# Refining a minibinder against a Paenibacillus PrcB domain

The target is a PrcB C-terminal domain-containing protein from Paenibacillus, and the sequence used here may cover only one of its domains.

Target sequence: MDRNNRFRALFPGTGGLQHADPAPLRHLSIGIEPLNQEVNRVVIRAEAPHPGYGIRVMGIYFSGGRALIYVEAVRPDPSVMHPQVISAVQTVTYIDNTYTPLFPPEYEKYISPWI

The starting design, an 89-residue minibinder: DEEEEEEIQAFIRDVSQILEAMREDKRAKGGSDELSDSERQQLARLLKKLIKRYRNKEFDVYLVILNSLLMAILGLSSDAASSIISSIR

Backbone model:
């Protein structure tokens, strides 16, 4: 019985997701909170240049036991003035607990200045 | 059929927990109540997996319940809920 043939990824390849651009966000991080026995609430955090920015999940690529989370900055409305204060931004997605949420390797420069 | 009723109640509870968390997170963010295309795709993927974990084979019953929960908890229009349901089929 081949029920799993319908598990094919809902996203066309990873090529479209590679265009998601986190800049100018920095210090990307992932927090994982159990929501129930089967699903995690996955919190993606970053720092932005000022409070007019946001962050959004562009898509998730599932491979093996990993969920690669692609994000981008939500650009501020150029007609609105913002104080130039580094600000925390976050967004949330929900992923079944059989996957480990990770950032794609391309995001290394956005995650931490540390080595 | 008592096992079937328990399974349906567990489905309602589990889906409601997720949708309520989504509602509260959207409210905390202060943004639009509408789901983006990416959010709809992720929700549909998650809900499709959840339906498959329950032993009840009456798939259409679960979809009817799900449609009601999407509208009641997330406040989706009938068209928006139907779009998500179509993605799950």
């Amino acid at each position: 019985m081949d029920r799993n043939n319908r598990f094919r990824a809902l996203f066309p390849g990873t090529g479209g997701l590679q265009h998601a651009d986190p800049a100018p966000l920095r210090h990307l991080s992932i927090g994982i909170e159990p929501l129930n026995q089967e699903v995690n609430r996955v919190v993606i955090r970053a720092e932005a240049p000022h409070p007019g920015y946001g962050i959004r999940v562009m898509g998730i690529y599932f491979s093996g036991g990993r969920a690669l989370i692609y994000v981008e900055a939500v650009r501020p409305d150029p007609s609105v003035m913002h104080p130039q204060v580094i600000s925390a931004v976050q967004t949330v997605t929900y992923i079944d607990n059989t996957y480990t949420p990770l950032f794609p390797p391309e995001y290394e420069k956005y995650i931490s200045p540390w080595i | 059929d008592e096992e079937e009723e328990e399974e349906i109640q567990a489905f309602i509870r589990d889906v409601s927990q997720i949708l309520e968390a989504m509602r509260e997170d959207k409210r905390a963010k202060g943004g639009s109540d509408e789901l983006s295309d990416s959010e709809r795709q992720q929700l549909a993927r998650l809900l499709k997996k959840l339906i498959k974990r329950y032993r009840n084979k009456e798939f259409d019953v679960y979809l009817v319940i799900l449609n009601s929960l999407l509208m009641a908890i997330l406040g989706l229009s009938s068209d928006a809920a139907s779009s998500i349901i179509s993605s799950i089929r």

The site lies mainly on the target's strands. It offers nonpolar side chains (L35, V39, M58, I60, F62, V92), the ring and hydroxyl of Y94, and polar or charged groups (N36, E38, R41, T91, D96), which the binder meets with helices 1 and 2. Every structure and binding outcome here is a computer prediction rather than a measurement. Each variant is compared with the parent sequence, the highest-ranked design at that point.

## 1. A21S

The binder's A21, in helix 1, rests against the target's L35 and forms a backbone hydrogen bond with its Y94. With A21S, the binder is predicted to rank above the parent sequence.

Serine keeps both interactions, and now also lies against Y94 and makes a further hydrogen bond to it. The likely lesson is that a small hydroxyl can reach a polar partner without crowding its neighbors. A21S is carried forward.

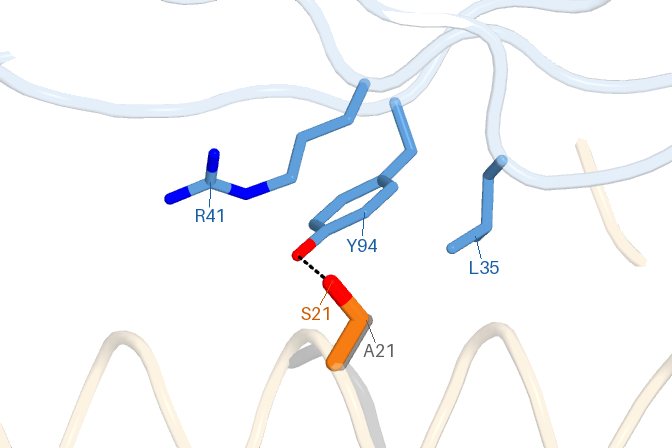
A21S beside the target's L35, R41 and Y94, with the old side chain in gray, the new one in orange and target residues in blue. The close-ups each come from a single predicted structure, whose polar contacts are dashed; only those that persist from model to model count as bonds in the text.

## 2. D25E, S38G and R45F

In helix 1, D25 forms a salt bridge with the target's R41, touches V92 and hydrogen-bonds to Y94. In helix 2, S38 hydrogen-bonds to the target backbone at V57 and M58, and R45 leans on the target's F62. Together, the mutations hurt predicted binding badly.

E25 keeps R41 and V92 but loses the bond to Y94, G38 has no lasting contact, and F45 still meets F62. The binder's S21 also leaves the target's L35. This variant alone cannot show which mutation is responsible.

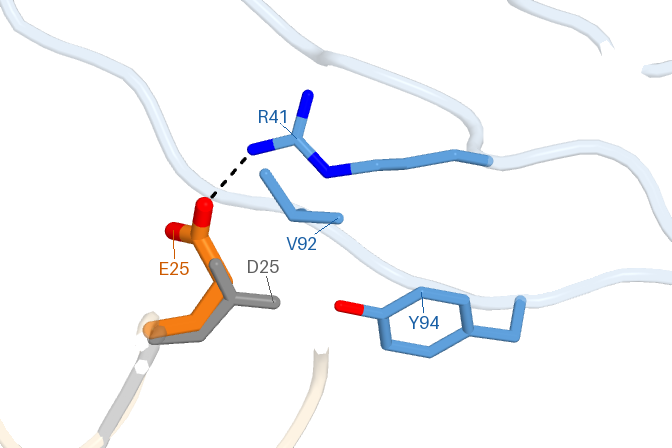
D25E with the target's R41, V92 and Y94, the old binder superimposed on the new pose.

## 3. E39Q

The binder's E39, in helix 2, makes no consistent contact with the target. Replacing it with glutamine is expected to make the design bind worse.

Q39 makes none either, so the contacts do not explain the loss. Removing a negative charge might affect the helix or its longer-range electrostatics.

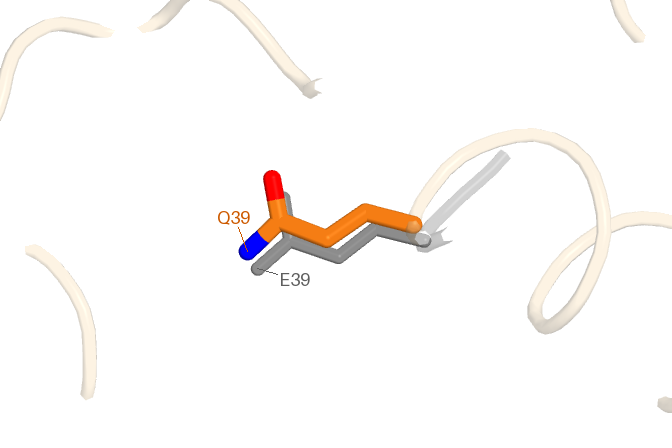
E39Q on the binder, with no target residue near enough to draw.

## 4. M22F

M22, in helix 1, lies against the target's Y94 and shares a backbone hydrogen bond with it. The computed effect of M22F is strongly unfavorable.

The variant yields no reliable bound arrangement, so its contacts cannot be read. Methionine is slim and flexible, and a rigid ring may not fit the same space.

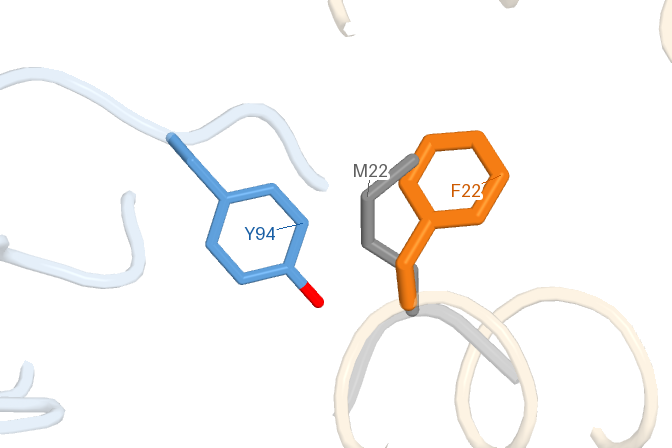
M22F next to the target's Y94.

## 5. M22Y

Tyrosine now replaces the same methionine beside the target's Y94. With M22Y, the binder likely ranks far below the parent sequence.

Y22 retains both the packing and the backbone hydrogen bond, so no missing contact accounts for this. Both aromatic replacements fare poorly, which suggests that the shape of the side chain matters here.

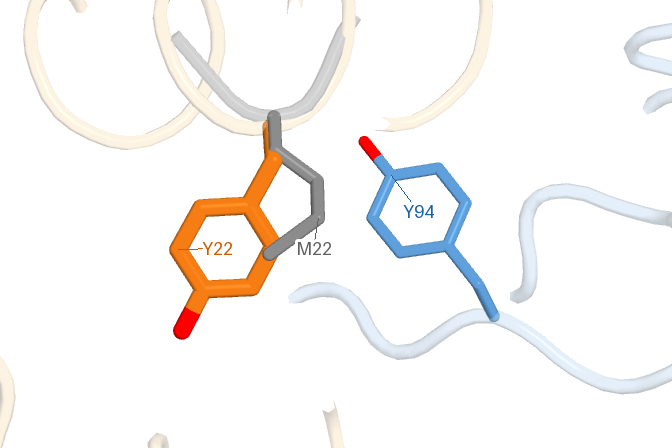
M22Y next to the target's Y94.

## 6. I18E, D25V and L46Y

In helix 1, I18 covers the target's L35 and V39, while D25 engages its R41, V92 and Y94. In helix 2, L46 sits against the target's V39, Y94 and D96. The combination sharply weakens modelled binding.

No dependable pose emerges. Each mutation is a plausible cause: I18E brings charge to a nonpolar patch, D25V removes the acid that pairs with R41, and L46Y adds bulk in the middle of the interface.

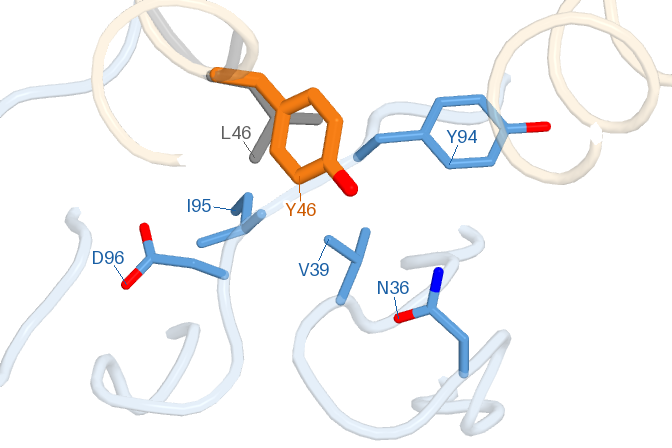
L46Y among the target's N36, V39, Y94, I95 and D96, the variant overlaid on the earlier design's pose.

## 7. L50P

L50, late in helix 2, rests against the target's E38. Proline here is predicted to make the design bind much worse.

P50 only grazes E38, and other contacts shift. The binder's Q17 loses its hydrogen bond to the target's N36, Q42 leaves I60, and L46 leaves D96. New contacts, from the binder's D14, Q42 and K49 to the target's N36, T93 and E38 respectively, do not compensate. Proline lacks the amide hydrogen that a helix relies on, so it probably distorts helix 2.

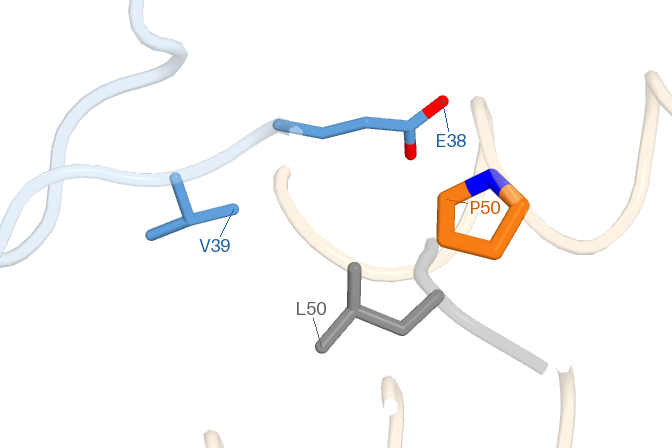
L50P near the target's E38 and V39.

## 8. S38G

This mutation from variant 2 now appears alone, removing the helix 2 serine that hydrogen-bonds to the target backbone at V57 and M58. Its predicted effect on binding is unfavorable.

G38 merely brushes the target's M58. Glycine offers no side chain to fill the space and tends to loosen a helix, either of which could explain the drop. The loss is smaller than in variant 2, suggesting that the other mutations contributed there.

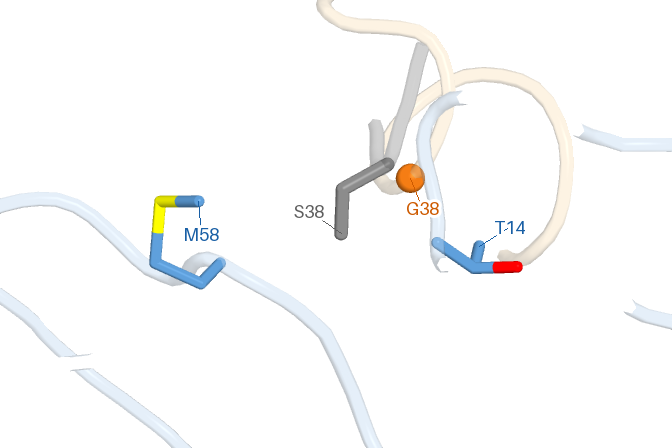
S38G with the target's T14 and M58, the old binder superimposed on the new pose.

## 9. Q17N, D25E and K29T

All three positions lie in helix 1. Q17 hydrogen-bonds to the target's N36, D25 engages its R41, V92 and Y94, and K29 hydrogen-bonds to its T91. With these mutations, the binder likely ranks far below the parent sequence.

The bound arrangement is too uncertain to interpret. Asparagine and threonine are shorter than the residues they replace and less suited to helices, so they may fall short of their partners, but neither is tested alone.

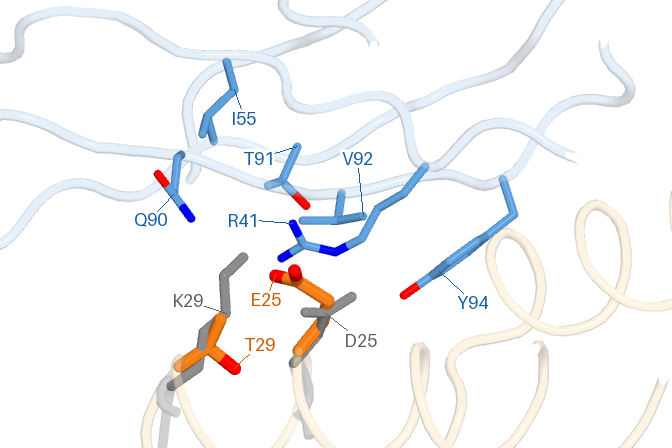
D25E and K29T near the target's R41, T91, V92 and Y94, the variant overlaid on the earlier design's pose.

## 10. I18L, R45I and I51V

I18, in helix 1, contacts the target's L35 and V39. In helix 2, R45 leans on the target's F62, while I51 has no regular partner on the target. This set neither helps nor hurts predicted binding appreciably.

L18 keeps L35 and trades V39 for Y94, and neither I45 nor V51 holds a contact. The binder's D14 and Q17 settle against the target's N36, with D14 gaining a backbone hydrogen bond as Q17 loses its own hydrogen bond. The binder's Q42 leaves the target's I60, and K49 loses a hydrogen bond to T98. Gains and losses may cancel, and the parent sequence stays.

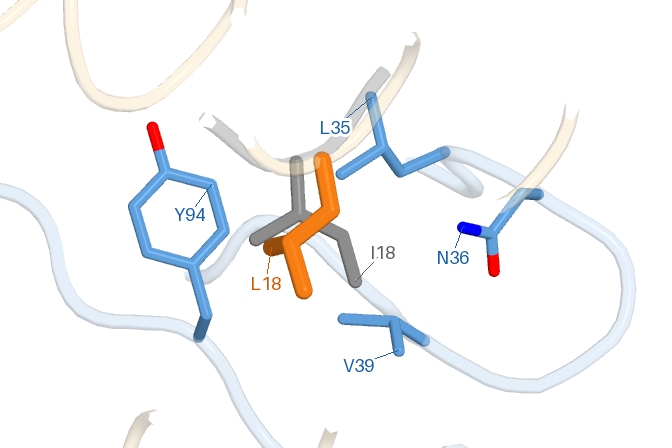
I18L with the target's L35, N36, V39 and Y94.

## 11. Q17H, M22Y and L46Y

In helix 1, Q17 hydrogen-bonds to the target's N36, and M22 lies against its Y94. In helix 2, L46 touches the target's V39, Y94 and D96. Placing rings at all three is expected to make the design bind far worse.

No credible pose is found. M22Y alone already causes a large predicted loss, so this variant says little about the other two mutations.

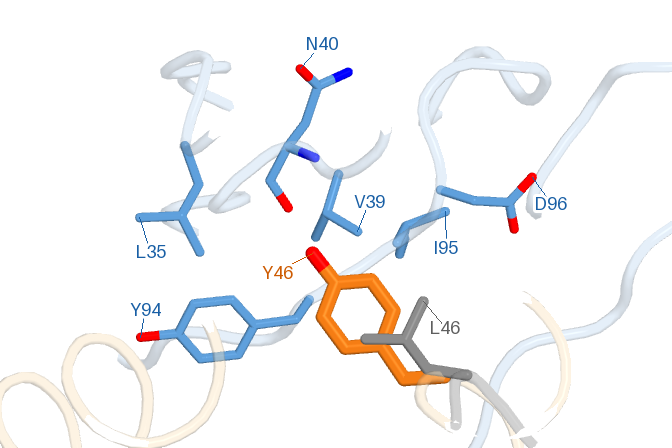
L46Y with the target's V39, Y94, D96 and neighboring residues, the variant overlaid on the earlier design's pose.

## 12. S38V

The helix 2 serine that bonds to the target backbone at V57 and M58 now becomes valine. The computed effect is favorable for binding.

V38 gives up the hydrogen bonding and nestles against the target's M58. Read alongside S38G, this suggests that filling the space matters more than the hydroxyl. An exposed hydrogen bond competes with water, whereas valine can shield nonpolar surface. S38V joins A21S in the parent sequence.

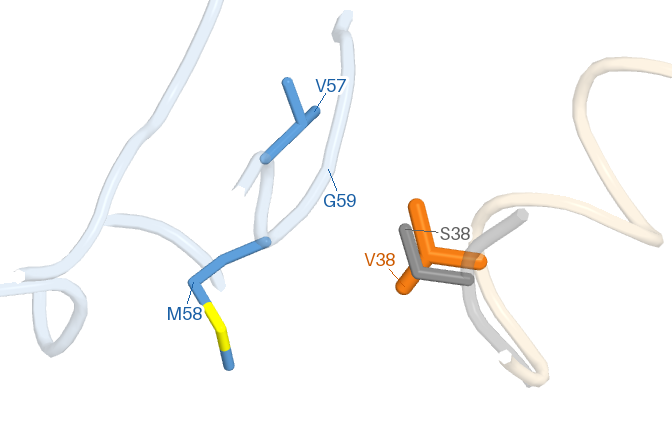
S38V beside the target's V57, M58 and G59.

## 13. L46F

L46, in helix 2, fits against the target's V39, Y94 and D96. With L46F, the binder likely ranks far below the parent sequence.

F46 retains only V39, and the binder's L50 loses its own contact with that target residue. Phenylalanine is still hydrophobic, so shape is the likely problem. Both variants containing L46Y agree with this reading, though they carry other mutations.

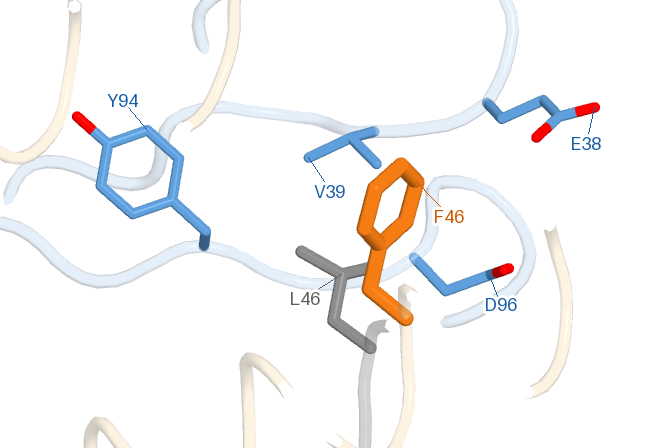
L46F among the target's E38, V39, Y94 and D96.

## 14. D25E

Tested alone, D25E lengthens the helix 1 acid that pairs with the target's R41, touches V92 and hydrogen-bonds to Y94. Predicted binding is essentially unchanged.

E25 keeps the salt bridge and the V92 contact. It loses the bond to Y94, while the binder's S21 gains one to the target's R41. Either acid seems adequate, so D25E by itself is unlikely to explain variants 2 and 9. The parent sequence keeps D25.

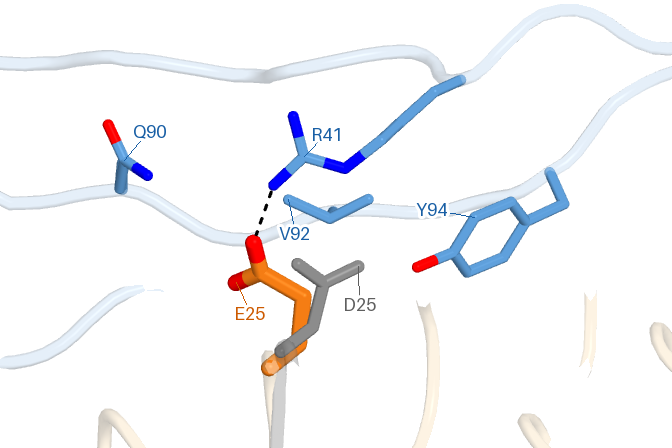
D25E with the target's R41, Q90, V92 and Y94.

## 15. Q41E

The binder's Q41, in helix 2, has no persistent contact with the target. With glutamate here, the design is expected to bind about as well as before.

E41 also finds no partner, which probably explains why the added charge matters little. The mutation is not kept.

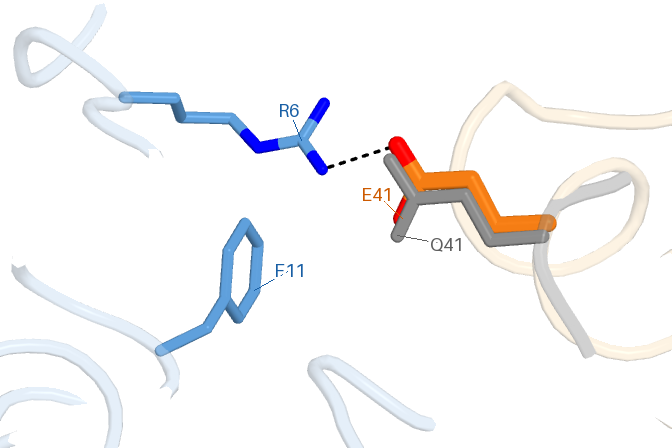
Q41E with the target's R6 and F11.

## 16. D14L, S36D and L50M

D14, in helix 1, only skims the target's N36. The binder's S36, in a loop, has no regular target contact, and L50, in helix 2, rests against the target's E38 and V39. The predicted effect of the three mutations is favorable.

L14 lies against the target's N36 and E38 and makes a backbone hydrogen bond to N36. The binder's D36 stays unengaged, and M50 touches E38 and V39 only lightly. D14L is a tempting explanation, since it adds packing and removes an acid near the target's E38, but no variant isolates it. All three enter the parent sequence.

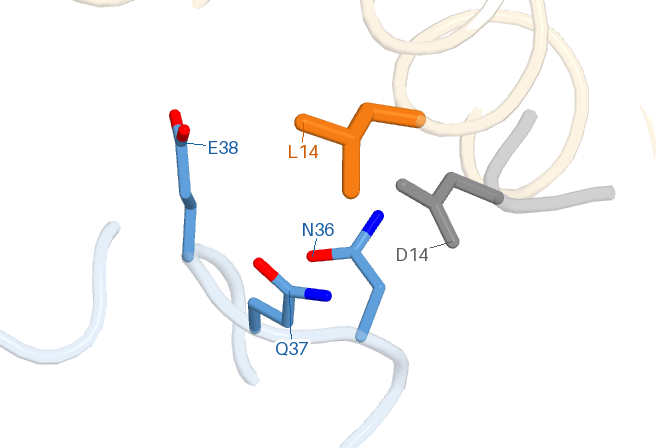
D14L beside the target's N36, Q37 and E38.

## 17. K48R

K48, in helix 2, does not consistently reach the target. With K48R, the binder likely ranks alongside the parent sequence.

R48 keeps the positive charge and likewise has no lasting contact, so little change is to be expected. Lysine stays.

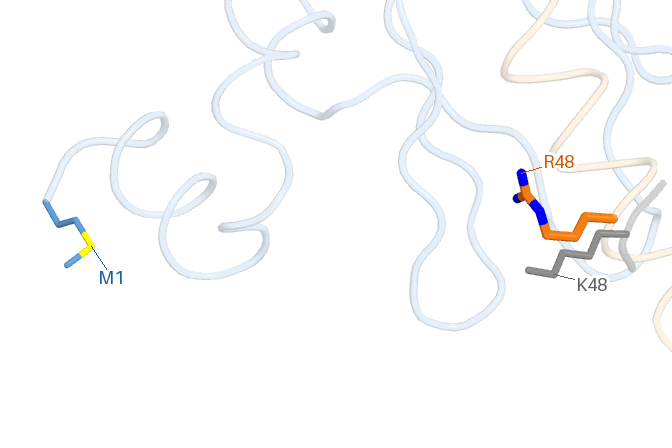
K48R with the target's M1.

## The resulting design

The best design overall is variant 16, which carries D14L, A21S, S36D, S38V and L50M. Its predicted binding ranks far above that of the starting design, and its interface is modelled with confidence.

Final sequence: DEEEEEEIQAFIRLVSQILESMREDKRAKGGSDELDDVERQQLARLLKKMIKRYRNKEFDVYLVILNSLLMAILGLSSDAASSIISSIR

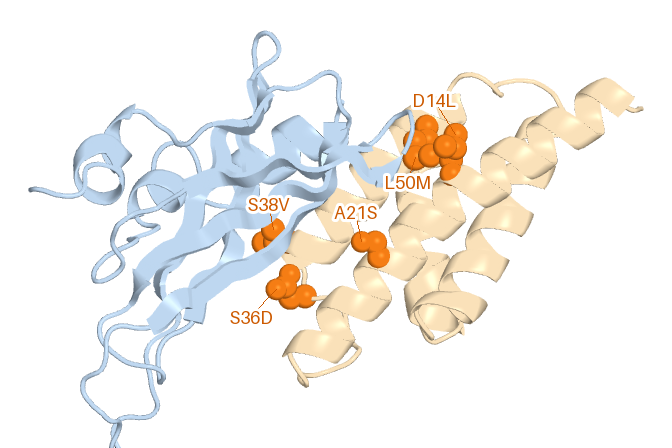
The whole final complex, with the target in pale blue, the binder in pale orange and side chains that differ from the start as orange spheres.

## What this target wants from a binder

The predictions favor a close-fitting, non-aromatic core around the target's L35, V39 and Y94. On the binder, that means an aliphatic residue at 18, a small hydroxyl at 21, methionine at 22 and leucine at 46. Toward the edges, they favor valine at 38 against the target's M58 and, with less certainty, leucine at 14 against its N36 and E38.

Polar contacts surround this core. Either acid at binder position 25 can pair with the target's R41. In the final model, the binder's R45 and K49 pair with the target's D96, and R53 with its E38, while Q17 and K29 hydrogen-bond to its N36 and T91. These last five positions are never mutated alone, so their individual worth is uncertain.

The predictions argue against aromatic rings at binder positions 22 and 46, glycine at 38 and proline at 50. They also favor keeping the binder's E39, a reminder that a residue can matter without touching the target.